The target is a putative bacterial transcriptional regulator of the MarR family.

Target sequence: MHAPAHPGEFITETYLEELGLSGRQLAAALGVAPSTVSRLLRGDSGVTGEMAVRLSAALGTSPELWMNMQKNYDLWEASQRVDVTQVHALWRAPGAEGSPDSPDSRITGGAS

Starting binder sequence: SEKVKKELRQLLEDVLNKIAERAKEEGNPKKVKVRLKAVKKILERIEEEGVDLSRIISKAEALLQL

Backbone model:
């Protein structure tokens, strides 16, 4: 599974490249320092709630668009770092585990 | 949410349409293909996150065949 798109990469490819905008022009529009935008565009920082509001106002999106993209990236990054074999399940959510498809689950996978 | 997914689909389709229009105006196929490939990579990564972009990705592929 590949890394989800980082919000900075998305901004670069869908706004900066398409509108011919620089990171400095974006920073001016957002009312933040150029270094703040530089870190975001490089993937060295993420989108906070405050930044999501600024981006939504500047780029004409919902703030939820940015927060959802950041959430997906953060969950992926954590999944690469956290070793869950050292985590013990205290509760099995209903329907979270795969049910056996049949009494002999090794025969039919239906893998394509 | 579905609202965010719909917003994202519309935004990405608009980006692809702008690239296609520039291709007609500039007549520089190498520059257009570079942009199409970059945007297509973003489309594919977002689709893996659970946003249906199959129609938009197909459109990008069709443009790359020109």
């Amino acid at each position: 599974m590949h890394a989800p798109a980082h919000p900075g990469e998305f901004i670069t490819e869908t706004y900066l490249e398409e509108l011919g905008l620089s990171g400095r022009q974006l920073a001016a529009a957002l009312g933040v320092a150029p270094s703040t935008v530089s870190r975001l565009l490089r993937g060295d920082s993420g989108v906070t709630g405050e930044m999501a509001v600024r981006l939504s106002a500047a780029l004409g999106t919902s703030p939820e668009l940015w927060m959802n993209m950041q959430k997906n990236y953060d969950l992926w990054e954590a999944s690469q770092r956290v070793d869950v074999t050292q985590v013990h399940a205290l509760w099995r959510a209903p329907g979270a585990e795969g049910s056996p498809d049949s009494p002999d689950s090794r025969i039919t996978g239906g893998a394509s | 949410s579905e609202k965010v997914k719909k917003e994202l689909r519309q935004l990405l389709e608009d980006v692809l349409n702008k690239i296609a229009e520039r291709a007609k105006e500039e007549g520089n196929p190498k520059k257009v293909k570079v942009r199409l490939k970059a945007v297509k990579k973003i489309l594919e990564r977002i689709e893996e996150e659970g946003v249906d972009l199959s129609r938009i990705i197909s459109k990008a592929e069709a443009l790359l065949q020109l």

All structures and binding effects described here came from computation, and none was measured.

## Trial 1

The E7->R + E48->D variant was predicted to bind much worse than the starting design, which remained the current lead. Binder E7, in helix 1, had hydrogen-bonded to target S62 and lain against T61 and L65, while E48, in helix 2, had hydrogen-bonded to target H2. Arginine cannot accept hydrogen bonds as glutamate does, and aspartate has less reach. The variant could not be placed reliably, so its contacts were unknown.

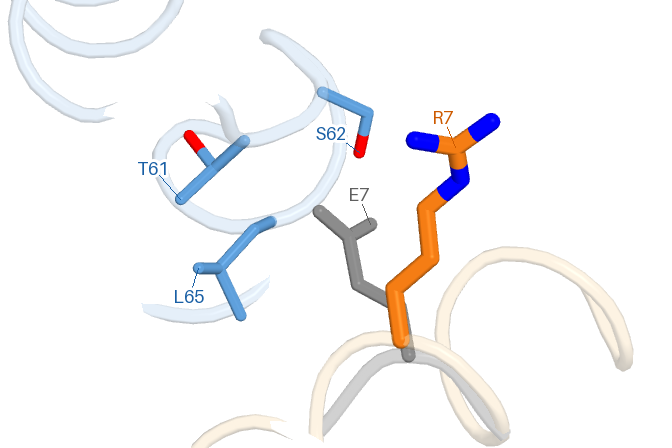
E7->R near target T61, S62 and L65, with the old side chain gray, the new one orange and target residues blue. Each close-up shows one of several predicted models, with close polar atoms joined by dashes; some don't hold up in repeat predictions, and the text doesn't count them.

## Trial 2

With E7->H + V15->R, predicted binding came out far weaker than for the current lead, and both swaps were discarded. The binder again lost the carboxylate facing target S62, while a long, charged side chain replaced the compact V15 against target T14 and E18. Either change could have disturbed helix 1, but no dependable complex emerged to distinguish them.

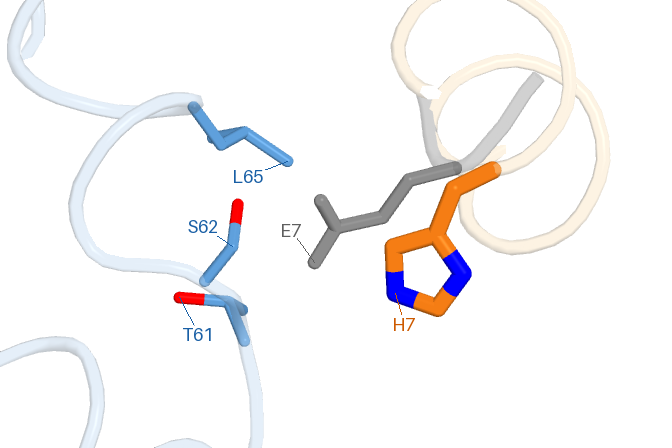
E7->H laid onto the earlier pose, near target T61, S62 and L65.

## Trial 3

Taken together, R22->K + R45->D appeared to disfavor binding strongly in the prediction and were not kept. Binder R22 and R45 had formed salt bridges with target E18 and E9, respectively. Lysine preserved the first charge, whereas aspartate reversed the second. Repulsion from target E9 was a plausible cause, although the variant's position on the target was uncertain.

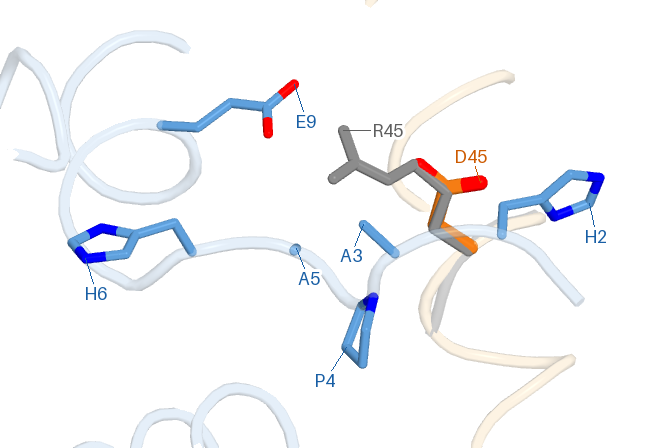
R45->D laid onto the earlier pose, near target A3, P4, A5 and E9.

## Trial 4

L8->F + E49->D was expected to weaken binding greatly, leaving the current lead in place. In helix 1, F8 touched target L65 instead of F10, and binder V4 and E7 lost contact with L65. In helix 2, the shorter D49 gave up hydrogen bonds to target N72 and the A5 backbone and only grazed K71. Both the ring's bulk and the lost reach may have contributed.

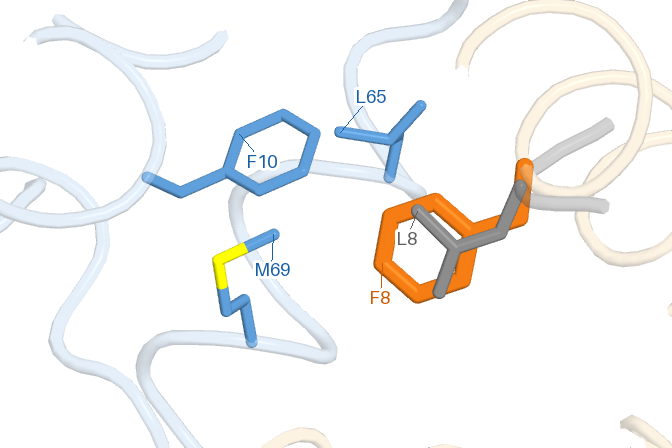
L8->F near target F10, L65 and M69.

## Trial 5

In the V15->L + R35->E variant, the modelled association was far weaker than in the current lead, which was retained. Binder R35, in helix 2, had formed salt bridges with target E13 and E18 and rested against E17. A glutamate there would probably be repelled, and leucine added bulk beside target T14. Without a trustworthy pose, neither explanation could be checked.

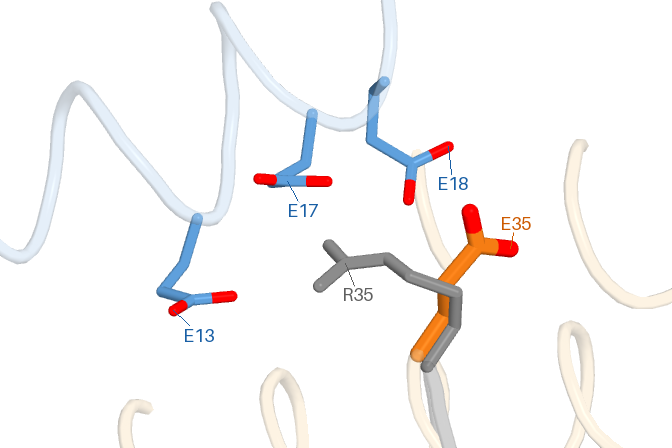
R35->E laid onto the earlier pose, near target E13, E17 and E18.

## Trial 6

The L8->W + R45->L variant was dropped, as it was predicted to bind much worse. Tryptophan put a large ring where binder L8 had met target F10. Leucine could supply neither R45's salt bridge to target E9 nor its hydrogen-bonding side chain. Crowding and lost charge pairing were both possible, but the binding geometry remained unresolved.

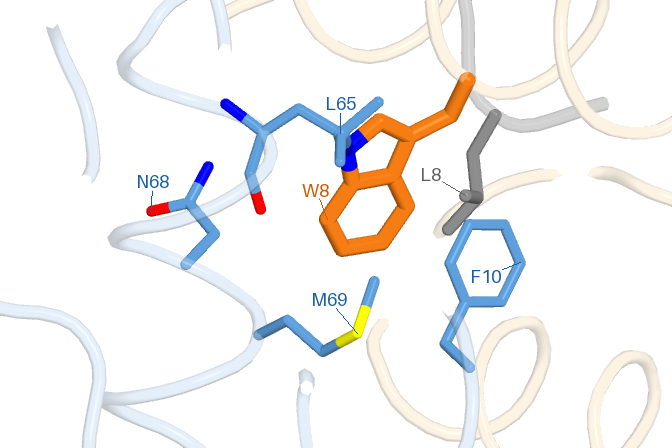
L8->W near target F10, L65, N68 and M69.

## Trial 7

The I42->M + R45->K variant was predicted to bind better and became the current lead. In helix 2, M42 kept isoleucine's contacts with target E9, F10 and E13 and also reached A5. K45 retained the salt bridge to target E9 but gave up arginine's contacts with A3, P4 and A5. Flexible methionine may have fitted this surface better while lysine preserved the charge pair, though neither swap was tested alone.

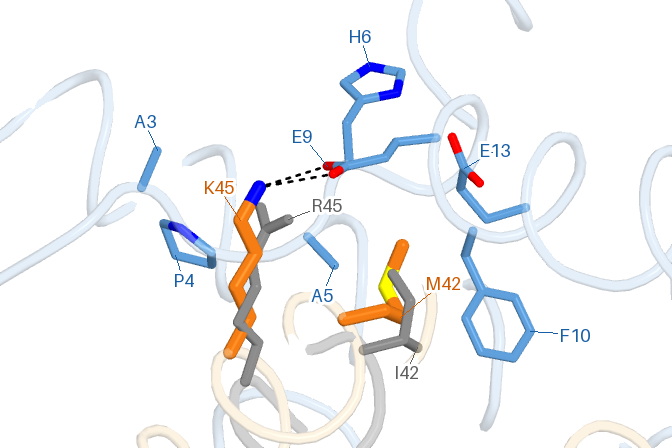
I42->M + R45->K near target A5, E9, F10 and E13.

## Trial 8

With E48->L + V51->I, computed binding came out weaker, and the current lead stood. Binder E48 had only brushed target H2 in that design, whereas L48 lay against N68. Loop position 51 made no lasting contact with either side chain. Binder K45 and E47 gained contact with target P4 as E49 lost it, suggesting a rearrangement that brought no net benefit.

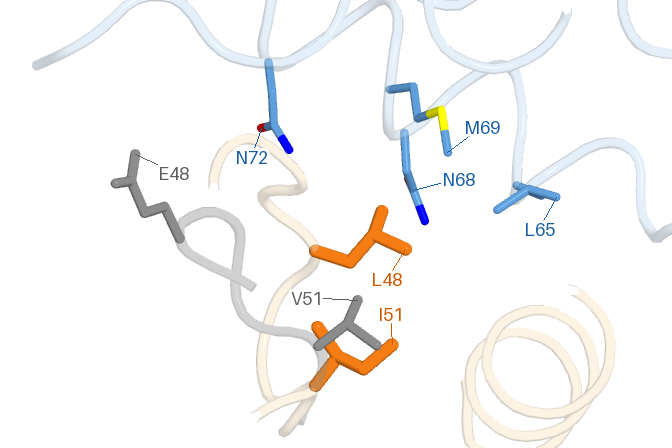
E48->L + V51->I near target L65, N68, M69 and N72, with the old binder laid onto the new pose.

## Trial 9

As a pair, L12->F + G50->I appeared highly unfavorable to predicted binding and were set aside. Binder L12, in helix 1, had touched target F10, where a rigid ring might not fit. G50 made no stable target contact, but glycine permits loop conformations that isoleucine resists. No reliable complex was obtained, so both explanations remained tentative.

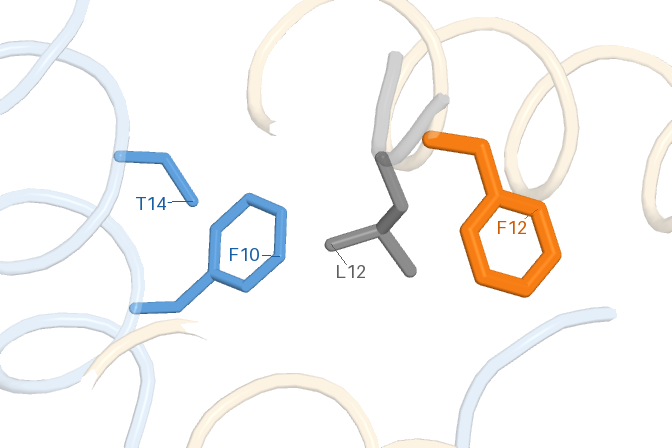
L12->F laid onto the earlier pose, near target F10 and T14.

## Trial 10

S1->P + L11->K + K18->I + I46->F was expected to weaken binding and was not adopted. Binder L11 had rested on target F10 and Y15, whereas K11 left F10, kept Y15 and hydrogen-bonded to the T14 backbone. F46 added target A5 and M69 to its F10 contact, and P1 and I18 were marginal to the interface. Placing a charge beside the aromatic patch may have outweighed the added contacts.

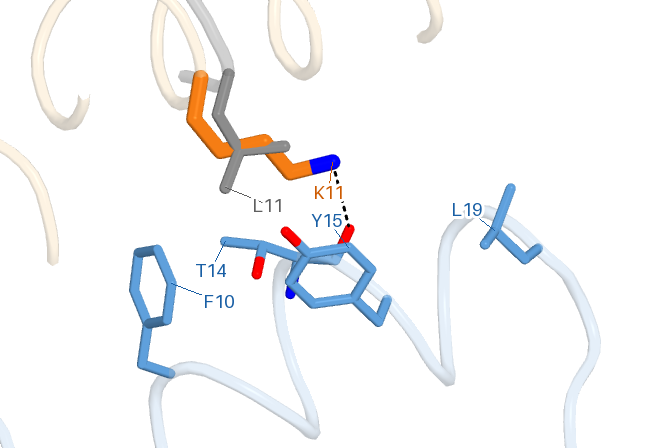
L11->K near target F10, T14, Y15 and L19.

## Trial 11

In the L8->M + R35->K variant, predicted binding was far weaker than in the current lead, so neither swap was carried forward. Binder M8 touched target F10 and L65, as leucine had. K35 kept the salt bridges to target E13 and E18 and added one to E17, while binder M42 lost contact with target E9. These modest changes did not explain so large a decline.

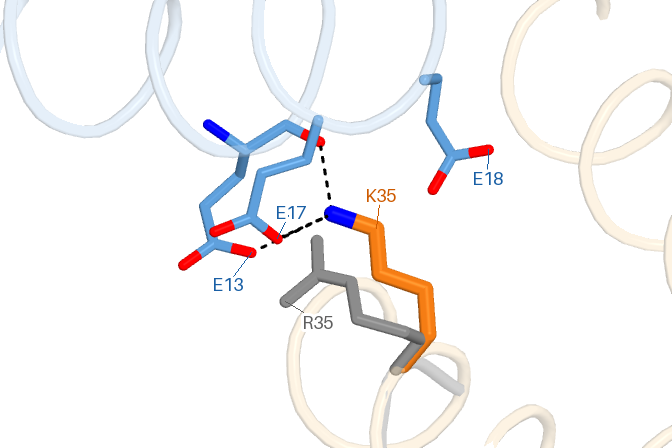
R35->K near target E13, E17 and E18.

## Trial 12

The K18->R + V39->I variant was kept as the current lead, with better predicted binding. Binder position 18, in helix 1, still only skimmed target E18. In helix 2, the slightly larger I39 settled against target E13, which valine had scarcely reached, while binder E7 lost contact with target T61. Closer packing may have helped, but the two swaps could not be separated.

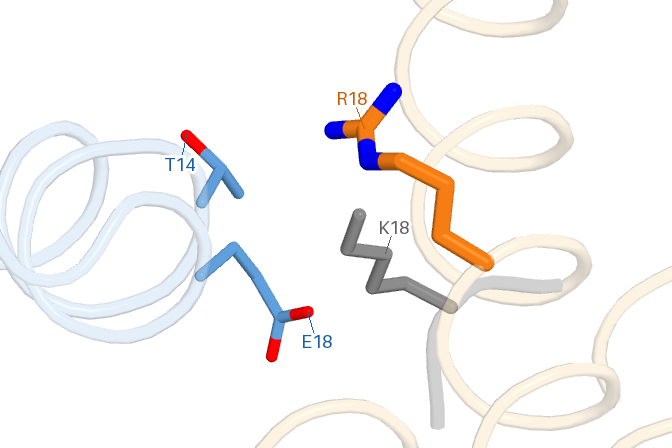
K18->R near target T14 and E18.

## Trial 13

The I46->V + E49->F variant was predicted to bind about as well as the current lead and did not replace it. Binder V46 still touched target F10. F49 lost glutamate's hydrogen bond to the target A5 backbone but spread across P4, A5, M69 and N72. The broader packing may have offset the lost bond and the smaller side chain at 46.

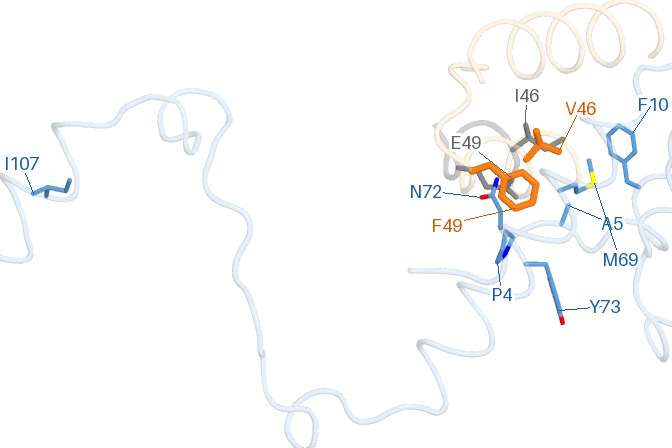
I46->V + E49->F near target P4, A5, F10, M69 and N72.

## Trial 14

With R35->S + E49->F, modelled binding came out weaker, and the current lead was unchanged. Binder S35 hydrogen-bonded to target E18 but lost arginine's salt bridges, and I39 came away from target E13. F49 lay against target M1, P4 and N72. Since F49 had been tolerated in trial 13, the likelier cause was the removal of a positive charge from the acidic patch with nothing to replace it.

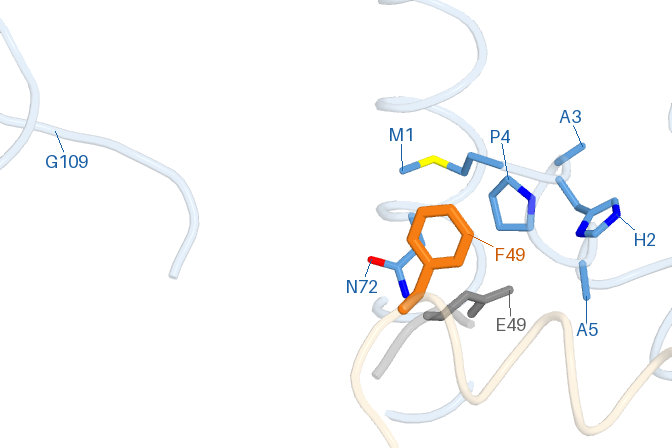
E49->F near target M1, P4 and N72.

## Trial 15

In combination, V15->H + I39->R appeared to reduce predicted binding sharply and were rejected. Binder H15 hydrogen-bonded to the target T14 backbone and touched Y15 rather than E18. R39 added a salt bridge to target E13 and a hydrogen bond to T14. However, binder L11 lost target Y15 and R22 lost its salt bridge to E18, suggesting that the larger side chains displaced useful contacts.

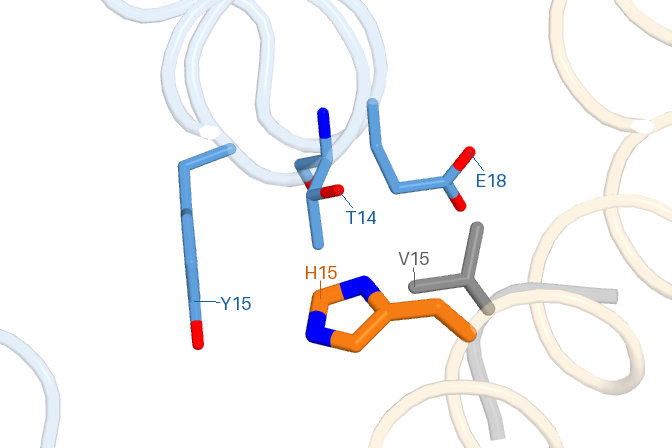
V15->H near target T14, Y15 and E18.

## Trial 16

M42->I + E49->F was expected to leave binding about as it was, and the current lead was retained. Binder I42 touched target E9, F10 and E13, just as methionine did in that design. F49 exchanged the hydrogen bond to target A5 for packing on M1, N72 and W76, while keeping P4. Methionine therefore seemed dispensable in this combination, and the ring again brought no evident gain.

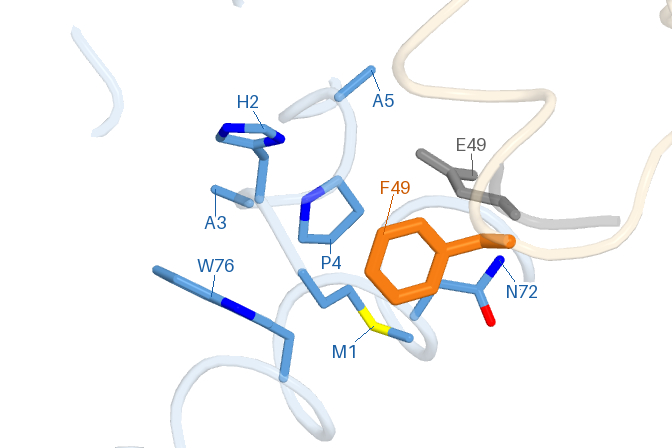
E49->F near target M1, P4, N72 and W76.

## Trial 17

In the V4->L + R18->Q + E48->K + G50->N variant, computed binding was far weaker, and all four swaps were abandoned. Binder V4, early in helix 1, had packed against target E64, L65 and N68, and E48 had hydrogen-bonded to target H2. The binder shifted, leaving none of the new residues in stable contact and loosening E7 from target S62. The shift could not be traced to one swap.

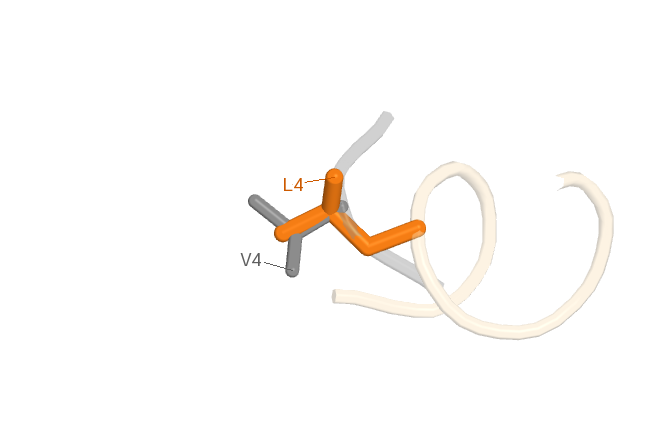
V4->L, with the old binder laid onto the new pose and no target residue near enough to draw.

## Trial 18

The R9->E + L11->I + R35->S + A38->K variant was adopted as the current lead, being predicted to bind better. Binder position 9 stayed clear of the target, and I11 preserved the packing on target F10 and Y15. S35 again traded arginine's salt bridges for a hydrogen bond to target E18. This time K38, one helical turn away, packed on target E13, which alanine had hardly reached, and formed a salt bridge with E17. It may have supplied the charge missing in trial 14, although no variant isolated it.

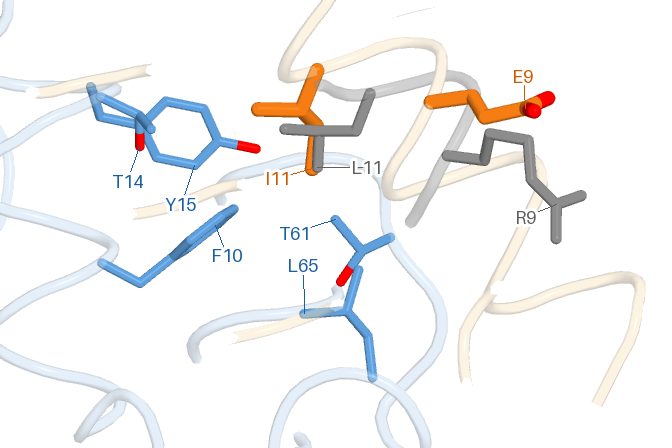
R9->E + L11->I near target F10, T14, Y15, T61 and L65.

## Final design and target preferences

The best design overall was that of trial 18, which carried R9->E + L11->I + K18->R + R35->S + A38->K + V39->I + I42->M + R45->K. It was predicted to bind far better than the start, with a confidently modelled interface.

Final binder sequence: SEKVKKELEQILEDVLNRIAERAKEEGNPKKVKVSLKKIKKMLEKIEEEGVDLSRIISKAEALLQL

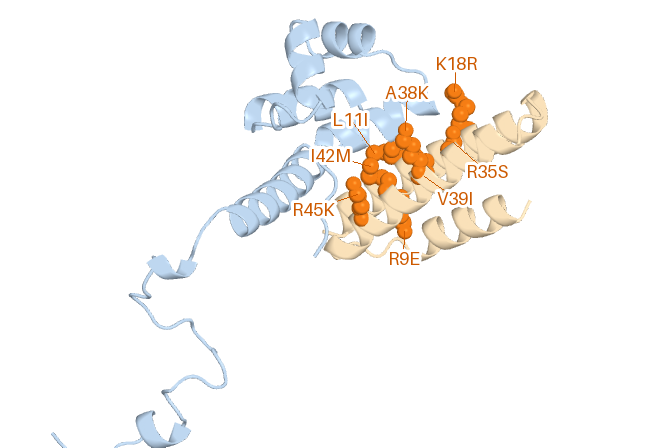
The final complex, with the target pale blue, the binder pale orange and side chains that differ from the start as orange spheres.

Because swaps were always combined, preferences at single positions remained inferences. The predictions favored aliphatic side chains at binder positions 8, 11, 12, 42 and 46 around target F10, with valine at 4 against target L65 and at 15 against T14. They also favored glutamate at 7, hydrogen-bonded to target S62, and positive charges facing the target's glutamates: binder 22 toward E18, 45 toward E9, and R35 or K38 toward E13 and E17. Position 49 accommodated glutamate or phenylalanine near target P4.

The predictions argued against acidic residues at binder 35 or 45, lysine at 11, larger side chains at 8, 12 or 15, and replacement of loop G50. Added contacts alone did not ensure better predicted binding, and the favored designs kept both the nonpolar packing around target F10 and the charge pairs beside it.